# Reshaping an antibody interface on a glutaredoxin domain

The binder covers a patch of helix, loop and strand on a glutaredoxin domain-containing protein from Cyclophyllidea. The surface mixes exposed aromatic and aliphatic side chains with charges of both signs. All structures here are predicted, and the effects on binding are computed from them rather than measured.

Target sequence: MDSRSFIEAKIAQRPILLIGKAYDPLSREVAQYLKNLDLNKGHNNIFEELYIDQRQDVSVIDTYIYHKWLTKCRTVPHLFIRGEYIAGGMDLIWLLRKGVLRKLLTNQCIC

Starting antibody Fv: VH: EVQLVESGGGLVQPGGSLRLSCAASGFTIYWYNNNWVRQAPGKGLEWVSYIARFDGDTYYADSVKGRFTISRDNAKNSLYLQMNSLRAEDTAVYYCARSSGGFRLNRRSGTLDYWGQGTLVTVSS VL: DIVMTQSPLSLPVTPGEPASISCRSSQSLINSDGENELDWYLQKPGQSPQLLIYLASNQYSGVPDRFSGSGSGTDFTLKISRVEAEDVGVYYCMQGLSPPTFGQGTRLEIK

The two are predicted to dock like this:
């Protein structure tokens, strides 16, 4: 499976996907917030974290996301909800810190 | 595949009203800023309005403020432009267009990555 | 409003030759993240506009490699390394700061 197909499969696989880099403090902040929501409780596989910084194809993945969703180059994290790109980098941190992300998750009835 | 399809254009007299619709498919309009852009016959592109993703804040070009209203219906996945007090200079093809990228409080409009086919509005006596 | 000025307004080109289109803004387009909020669109005859280049220099997915963008601040350039017949149309630059504004357009024609 090529890098592009792999990423699309991950985006489709779970209602919430966070793509990040393990060394990145912004990626960790968003990941911790989402983990604290305990979304995978019971039988539901709602939330997945995907860290790309140790992958051989990290540059291909960065470039793919950058061009497809018109992001900033190599910016992480990236959040997808139900296959839709929501935000990345500082945009995503802003959504989190202003409480907009919580409203968004509630509005989408993420169960 | 992402598609945007405008409708509701036609001939209208000055001072009249018209409502344009844009049916979106292949994406959910709630997640994106969505825009109206117009092009007078033989002229360049002019941005008209956008409605922001999520909270739905609205923005207008000075030329249409107070006369045009952008709105959306998330259940129908559709964008609308209510045009009142129409003038001859409003004659144009009207496109709906989706914004992607840079959605910050700094009021970035985003990049217009998908456009509809356009609908013609003619304002004439 | 930020005024966008394109030159030339008409650009006849021999197929296979390079083309260059200039776009100048009345104020800097560098946003708070250091990116230039400048996009390039092509409107082919009888068609809707289509995205070519975003944030000054990033090639949109599916756009041929012969298209490239450059510049920063107030001065931007779109280059076509070898013009093909399918490149005929009107090229617009657009600044993405609020409120968005377009250049006047550059009509590219085959000699």
């Amino acid at each position: 499976m090529d890098s592009r197909s792999f990423i699309e499969a991950k985006i489709a696989q779970r209602p919430i996907l966070l793509i990040g880099k393990a060394y990145d403090p912004l990626s960790r902040e968003v990941a911790q917030y989402l983990k604290n929501l305990d979304l995978n409780k019971g039988h539901n596989n709602i939330f997945e974290e995907l860290y790309i910084d140790q992958r051989q194809d990290v540059s291909v993945i960065d470039t793919y996301i950058y061009h497809k969703w018109l992001t900033k180059c190599r910016t992480v994290p990236h959040l997808f909800i139900r296959g839709e790109y929501i935000a990345g980098g500082m945009d995503l941190i802003w959504l989190l810190r202003k409480g907009v992300l919580r409203k968004l998750l509630t509005n989408q009835c993420i169960c | 595949e992402v598609q945007l399809v405008e409708s509701g254009g036609g001939l209208v007299q000055p001072g009249g009203s018209l409502r344009l619709s844009c049916a979106a498919s292949g994406f959910t309009i709630y997640w994106y800023n969505n825009n109206w852009v117009r092009q007078a016959p033989g002229k360049g592109l002019e941005w008209v309005s956008y409605i922001a993703r999520f909270d739905g804040d609205t923005y207008y070009a000075d030329s249409v403020k107070g006369r045009f209203t952008i709105s959306r219906d998330n259940a129908k996945n559709s964008l609308y432009l209510q045009m009142n007090s129409l003038r001859a200079e409003d004659t144009a093809v009207y496109y709906c267009a989706r914004s992607s990228g840079g959605f910050r409080l700094n009021r970035r409009s985003g990049t217009l990555d998908y456009w509809g086919q356009g609908t013609l509005v003619t304002v004439s006596s | 409003d930020i005024v966008m000025t394109q030159s030339p307004l008409s650009l006849p080109v021999t197929p296979g030759e390079p083309a260059s289109i200039s776009c100048r803004s009345s104020q800097s387009l560098i946003n708070s993240d250091g990116e230039n909020e400048l996009d390039w669109y092509l409107q082919k005859p009888g068609q809707s506009p289509q995205l070519l280049i975003y944030l000054a220099s990033n090639q949109y997915s599916g756009v041929p490699d012969r298209f490239s963008g450059s510049g920063s601040g107030t001065d931007f350039t779109l280059k076509i390394s070898r013009v093909e017949a399918e490149d005929v149309g009107v090229y617009y630059c657009m600044q993405g700061l609020s409120p968005p504004t377009f250049g006047q357009g550059t009509r590219l024609e085959i000699k």

Heavy- and light-chain residues carry the prefixes H: and L:, and target residues have none. Numbering is sequential along each chain and follows no antibody scheme. Each change is made on, and compared with, the working design, meaning the best so far.

At the outset, CDR-H1 and CDR-H2 lie on the target's strand around Ile86 and its helix around Leu104. CDR-H3 reaches from Leu70 to Trp94, and the light chain meets the stretch from Tyr66 to Lys72.

## The CDR-H3 loop

H:G102Y is predicted to be tolerated. The glycine only grazes Asp91, whereas the tyrosine forms a backbone-to-backbone hydrogen bond with Leu70. Meanwhile H:Ser100 stops packing on Leu70 and L:Tyr54 loses its hydrogen bond to His67. These shifts may cancel out, and the change is not kept.

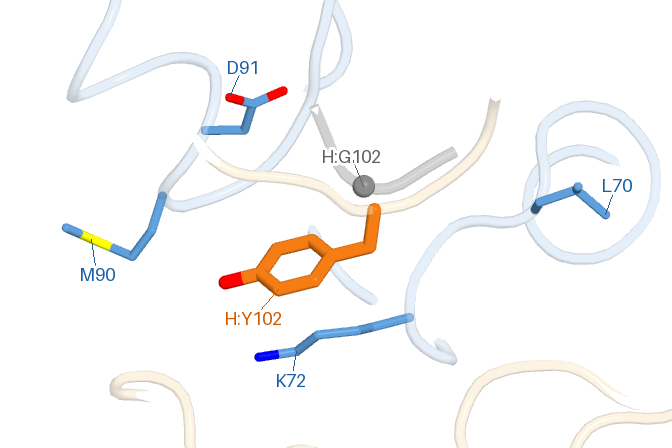
H:G102Y near Leu70, Lys72, Met90 and Asp91, with the old side chain gray, the new one orange and target residues blue. The close-ups each come from a single predicted structure, whose polar contacts are dashed; the text counts only contacts that most of the models share.

H:G101A makes little predicted difference. Glycine brushes Trp69 and Leu70, alanine brushes Trp69 and Tyr85, and H:Leu105 picks up packing on Leu95. A methyl group seems to fit without adding much, so the starting design stays in place.

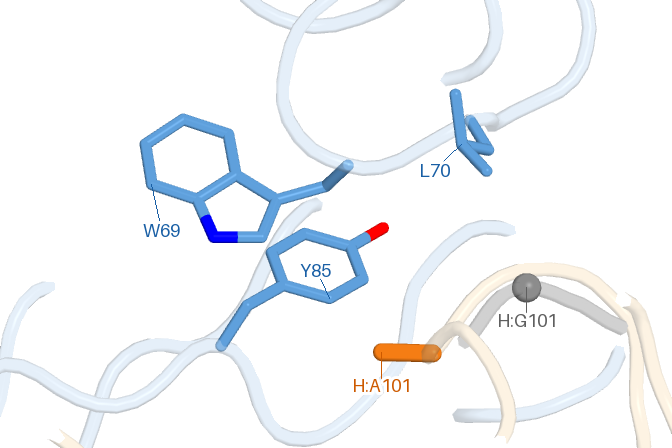
H:G101A with the target's Trp69, Leu70 and Tyr85.

H:R104P brings a predicted gain. The arginine holds its positive charge close to Lys72, while the proline has no persistent contact with the target. Elsewhere, H:Phe103 settles against Asp91 and Leu95, and L:Glu35 forms a salt bridge with Arg74. Relief of charge repulsion is a likely cause, and proline's restricted backbone may also help position the neighboring phenylalanine. This becomes the working design.

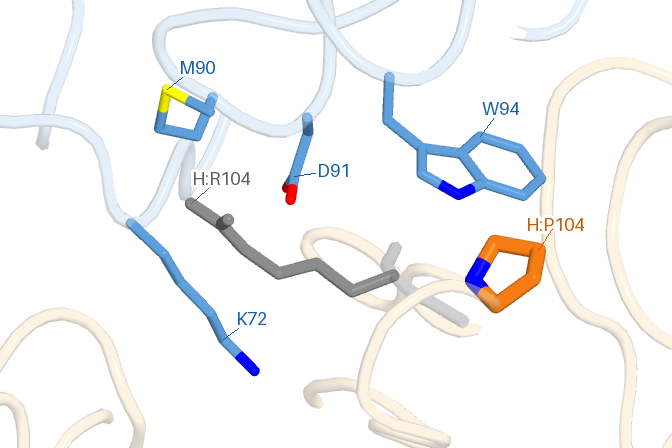
H:R104P with the target's Lys72, Met90, Asp91 and Trp94.

## CDR-L1 and CDR-H3 around Lys72

L:E35N, in CDR-L1, leads to a predicted loss. The glutamate packs on Tyr66, hydrogen-bonds to it and pairs with Arg74. The shorter, neutral asparagine merely skims Lys72, and L:Glu37 loses its packing and salt bridge with that lysine. L:Asp33 takes over both roles and H:Thr28 gains a backbone hydrogen bond to Glu84, but apparently neither compensates.

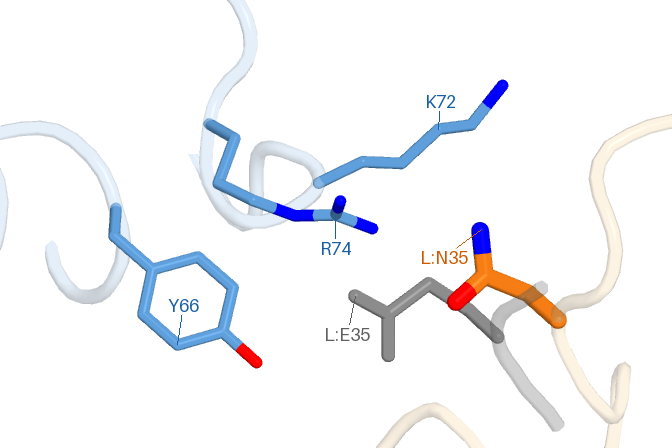
L:E35N with the target's Tyr66, Lys72 and Arg74.

Back in CDR-H3, H:G101E is predicted to be severely damaging. In the working design the glycine lightly touches Leu70 and Lys72; with glutamate, the complex cannot be modelled reliably. There are no new contacts to interpret, but a carboxylate may be costly to bury beside Leu70, even with a lysine nearby.

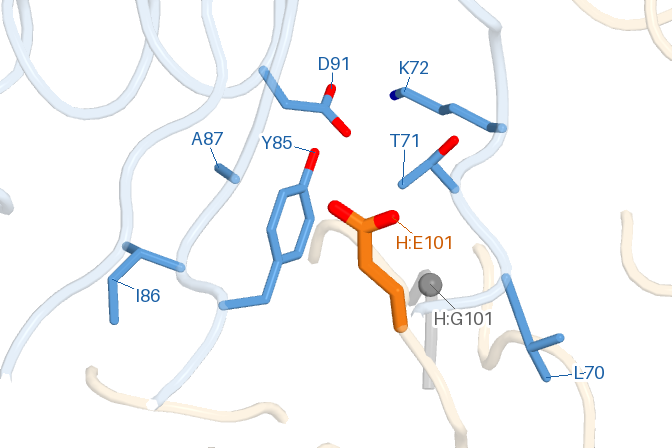
H:G101E with the target's Leu70 to Lys72, Tyr85 to Ala87, and Asp91.

With L:E35W, predicted binding weakens. Tryptophan packs on Lys72 but replaces none of the glutamate's interactions with Tyr66 and Arg74. L:Glu37 and L:Leu55 also lose their hold on Lys72. Since a small amide and a large ring both fall short, the position probably depends on glutamate's charge and reach.

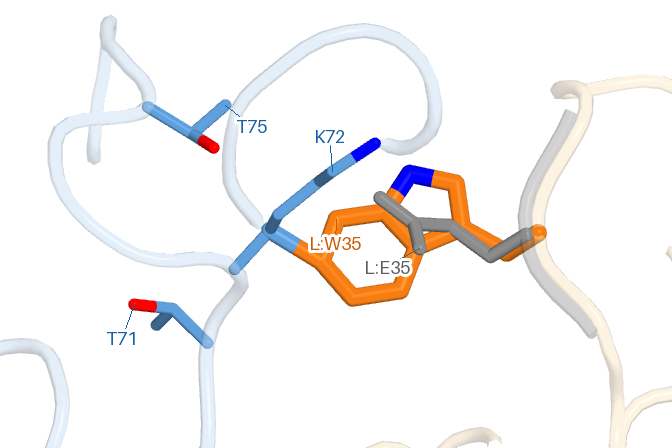
L:E35W near the target's Thr71, Lys72 and Thr75, with the old binder laid onto the new pose.

L:E37A, also in CDR-L1, is a predicted loss. Glutamate packs on Lys72 and forms a salt bridge with it, while alanine makes no lasting contact. L:Glu35 also loses its bonds to Tyr66 and Arg74, and L:Leu55 comes off Lys72, with a distant hydrogen bond from H:Thr28 to Glu84 in return. The two glutamates appear to support each other.

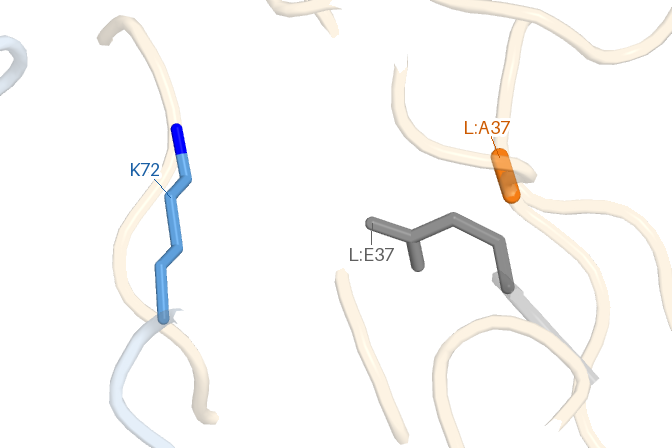
L:E37A with the target's Lys72.

## Both chains along the stretch from Tyr66 to Lys72

H:S100W, in CDR-H3, causes a large predicted loss. Serine packs against Leu70, but the tryptophan design yields no trustworthy arrangement of the complex. Although leucine is normally a good partner for an aromatic ring, H:Thr111 and H:Asp113 also gather around it, and there may be no room.

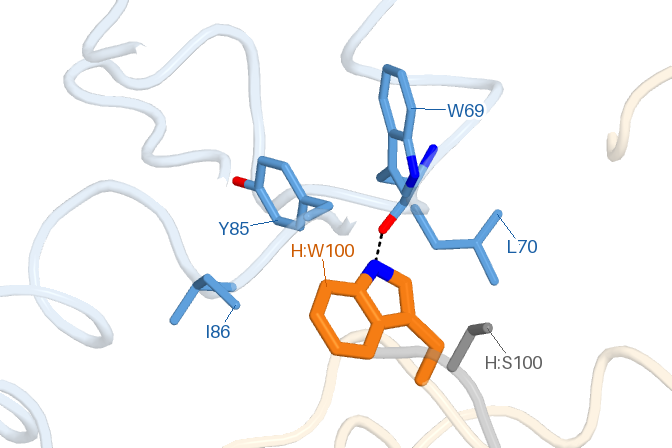
H:S100W with the target's Trp69, Leu70, Tyr85 and Ile86.

The framework change L:Y54H is predicted to be damaging. Tyrosine packs on Leu70 and hydrogen-bonds to His67, including its backbone. Histidine keeps the packing but not the bonds, probably because it cannot reach as far as tyrosine's hydroxyl. H:Thr28 gains a backbone hydrogen bond to Glu84, which does not rescue the design.

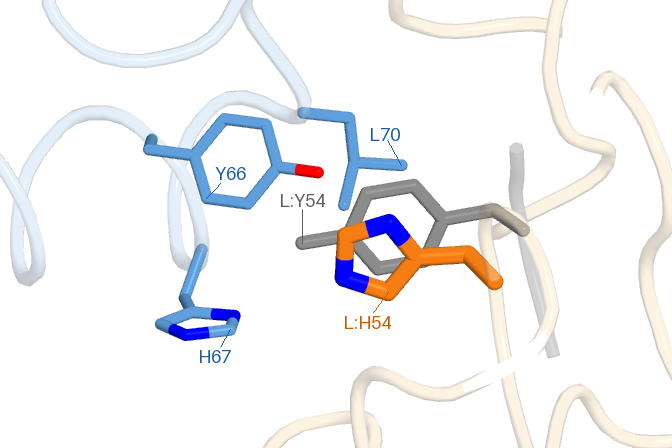
L:Y54H with the target's Tyr66, His67 and Leu70.

For H:G110Y, in CDR-H3, the predicted loss is steep. Glycine makes only glancing contact with Lys72, and with tyrosine the binder's placement becomes uncertain. The ring may crowd the interface, or the loop may need a backbone shape that glycine adopts more easily.

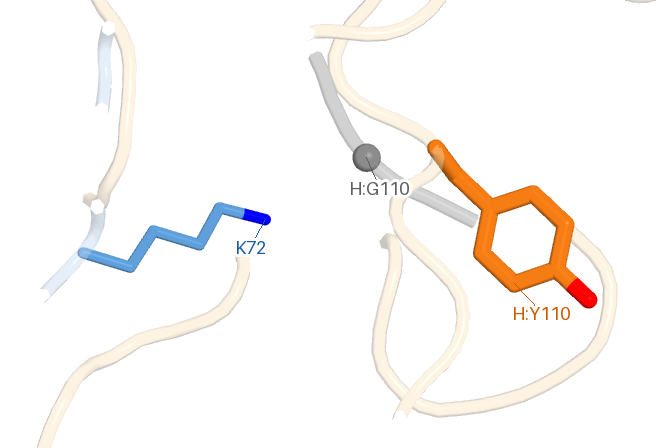
H:G110Y near the target's Lys72, with the variant laid onto the earlier design's pose.

H:G101D is predicted to do heavy damage. The glycine's light contact with Leu70 and Lys72 again gives way to a complex with no dependable model. Aspartate is shorter than glutamate and alanine is tolerated, so the charge looks like the shared problem.

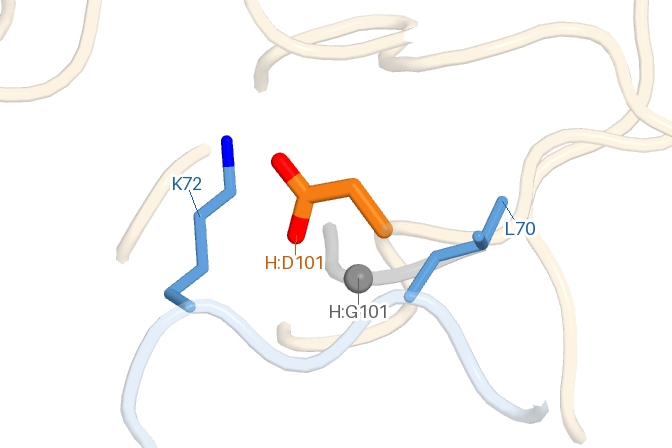
H:G101D with the target's Leu70 and Lys72.

L:E37T lowers predicted binding. Threonine keeps neither the packing nor the salt bridge with Lys72, and L:Glu35 again loses its bonds to Tyr66 and Arg74. CDR-H3 rearranges its contacts: H:Leu105 packs on Met90, H:Asn106 packs on Lys72, and H:Arg108 trades a salt bridge with Asp91 for a hydrogen bond to the Leu70 backbone. Like alanine, threonine seems unable to stand in for a long acidic side chain.

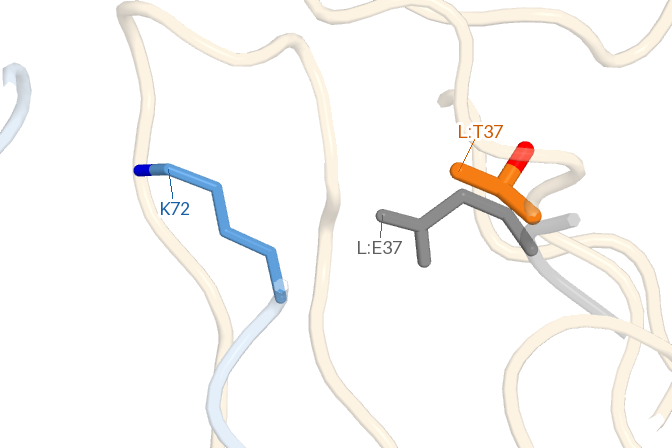
L:E37T with the target's Lys72.

L:Y54Q also comes out as a predicted loss. Glutamine still packs on Leu70, but the hydrogen bonds to His67 disappear, as does the packing of L:Asn58 on that histidine. Both replacements are polar and both keep the leucine contact, which suggests that tyrosine matters for where it places its hydroxyl.

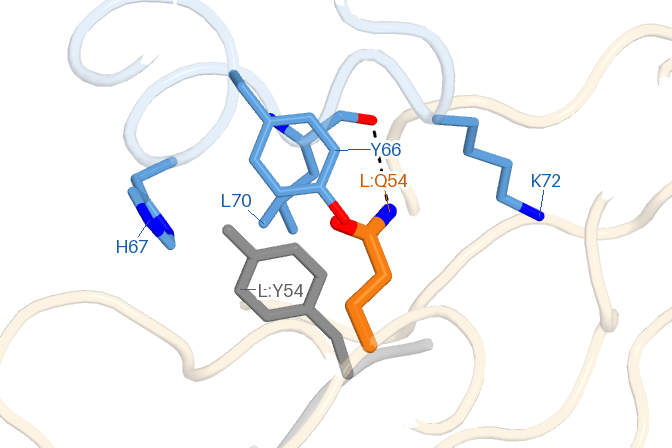
L:Y54Q with the target's Tyr66, His67, Leu70 and Lys72.

## CDR-H3 between Trp94 and Tyr85

H:L105E is predicted to be advantageous. Glutamate packs on Trp94 as leucine does, but it also brings a negative charge close to Asp91, which would ordinarily be unfavorable. These local contacts do not explain the result. The benefit may come from the light chain, where L:Asp33 now packs on Gly89 and Met90. The change joins H:R104P in the working design.

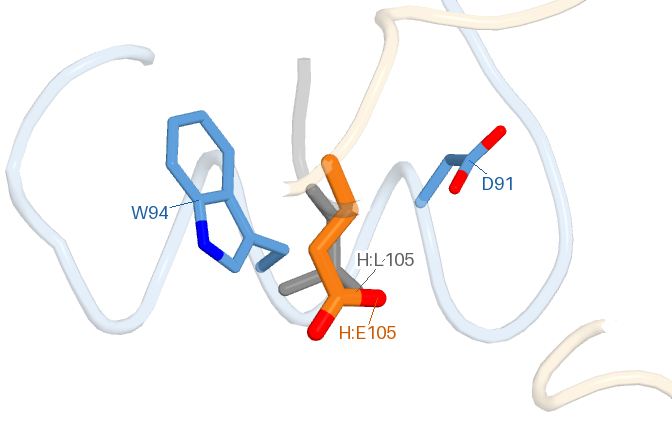
H:L105E with the target's Asp91 and Trp94.

H:G101P gives a predicted gain and is carried forward. Where glycine just brushes Trp69, Leu70 and Thr71, proline packs on Tyr85 and its backbone hydrogen-bonds to Lys72. H:Arg108 gains packing on Lys72 and Asp91, and L:Asn31 bonds to the Lys72 backbone. Proline is uncharged like the tolerated alanine, but its ring offers more nonpolar surface and may hold the loop in a suitable shape.

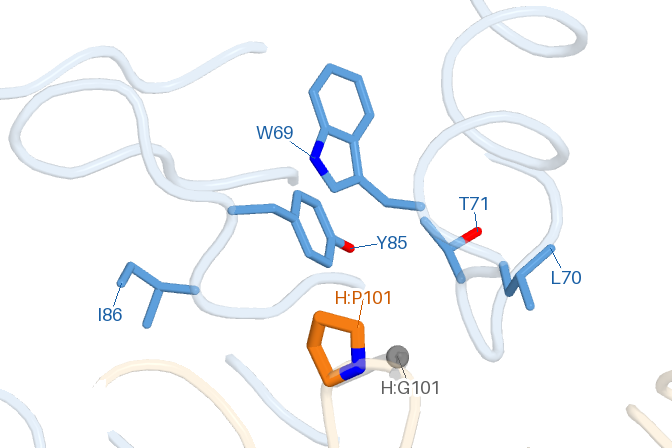
H:G101P with the target's Trp69, Leu70, Thr71, Tyr85 and Ile86.

## The resulting interface

The best design is H:G101P + H:R104P + H:L105E. It shows a large predicted gain over the start, and its interface is modelled with confidence.

Final antibody Fv: VH: EVQLVESGGGLVQPGGSLRLSCAASGFTIYWYNNNWVRQAPGKGLEWVSYIARFDGDTYYADSVKGRFTISRDNAKNSLYLQMNSLRAEDTAVYYCARSSPGFPENRRSGTLDYWGQGTLVTVSS VL: DIVMTQSPLSLPVTPGEPASISCRSSQSLINSDGENELDWYLQKPGQSPQLLIYLASNQYSGVPDRFSGSGSGTDFTLKISRVEAEDVGVYYCMQGLSPPTFGQGTRLEIK

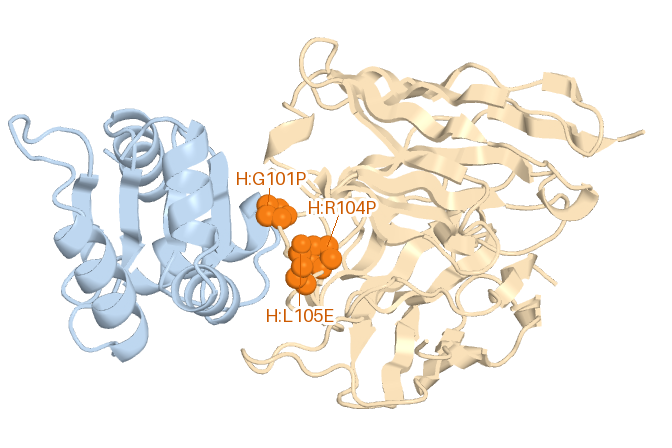
The final complex, with the target pale blue, the binder pale orange and the side chains that differ from the start as orange spheres.

Around Lys72 and Arg74, the predictions favor long acidic side chains on the light chain. L:Glu35 links Tyr66 and Arg74, while L:Glu37 lies against Lys72, although it no longer forms a salt bridge in the final model. L:Tyr54 is preferred for covering Leu70 while bonding to His67.

In CDR-H3, they favor a small residue at H:100, proline against Tyr85 at H:101, proline over arginine at H:104, and glycine at H:110. Glutamate is preferred to leucine at H:105, for unclear reasons. H:Phe103 covers Asp91, Trp94 and Leu95, and H:Arg108 pairs with Asp91. Farther along, H:Trp31, H:Arg53 and H:Phe54 surround Ile86, and H:Asp55 pairs with Lys103, though none of these positions is varied directly.

The predictions argue against an acid at H:101, a bulky aromatic at H:100 or H:110, a positive charge at H:104, and giving up L:Glu35, L:Glu37 or L:Tyr54. Negative charge seems to suit the target's basic loop only where it is precisely placed, and the CDR-H3 positions beside it are best kept compact and uncharged.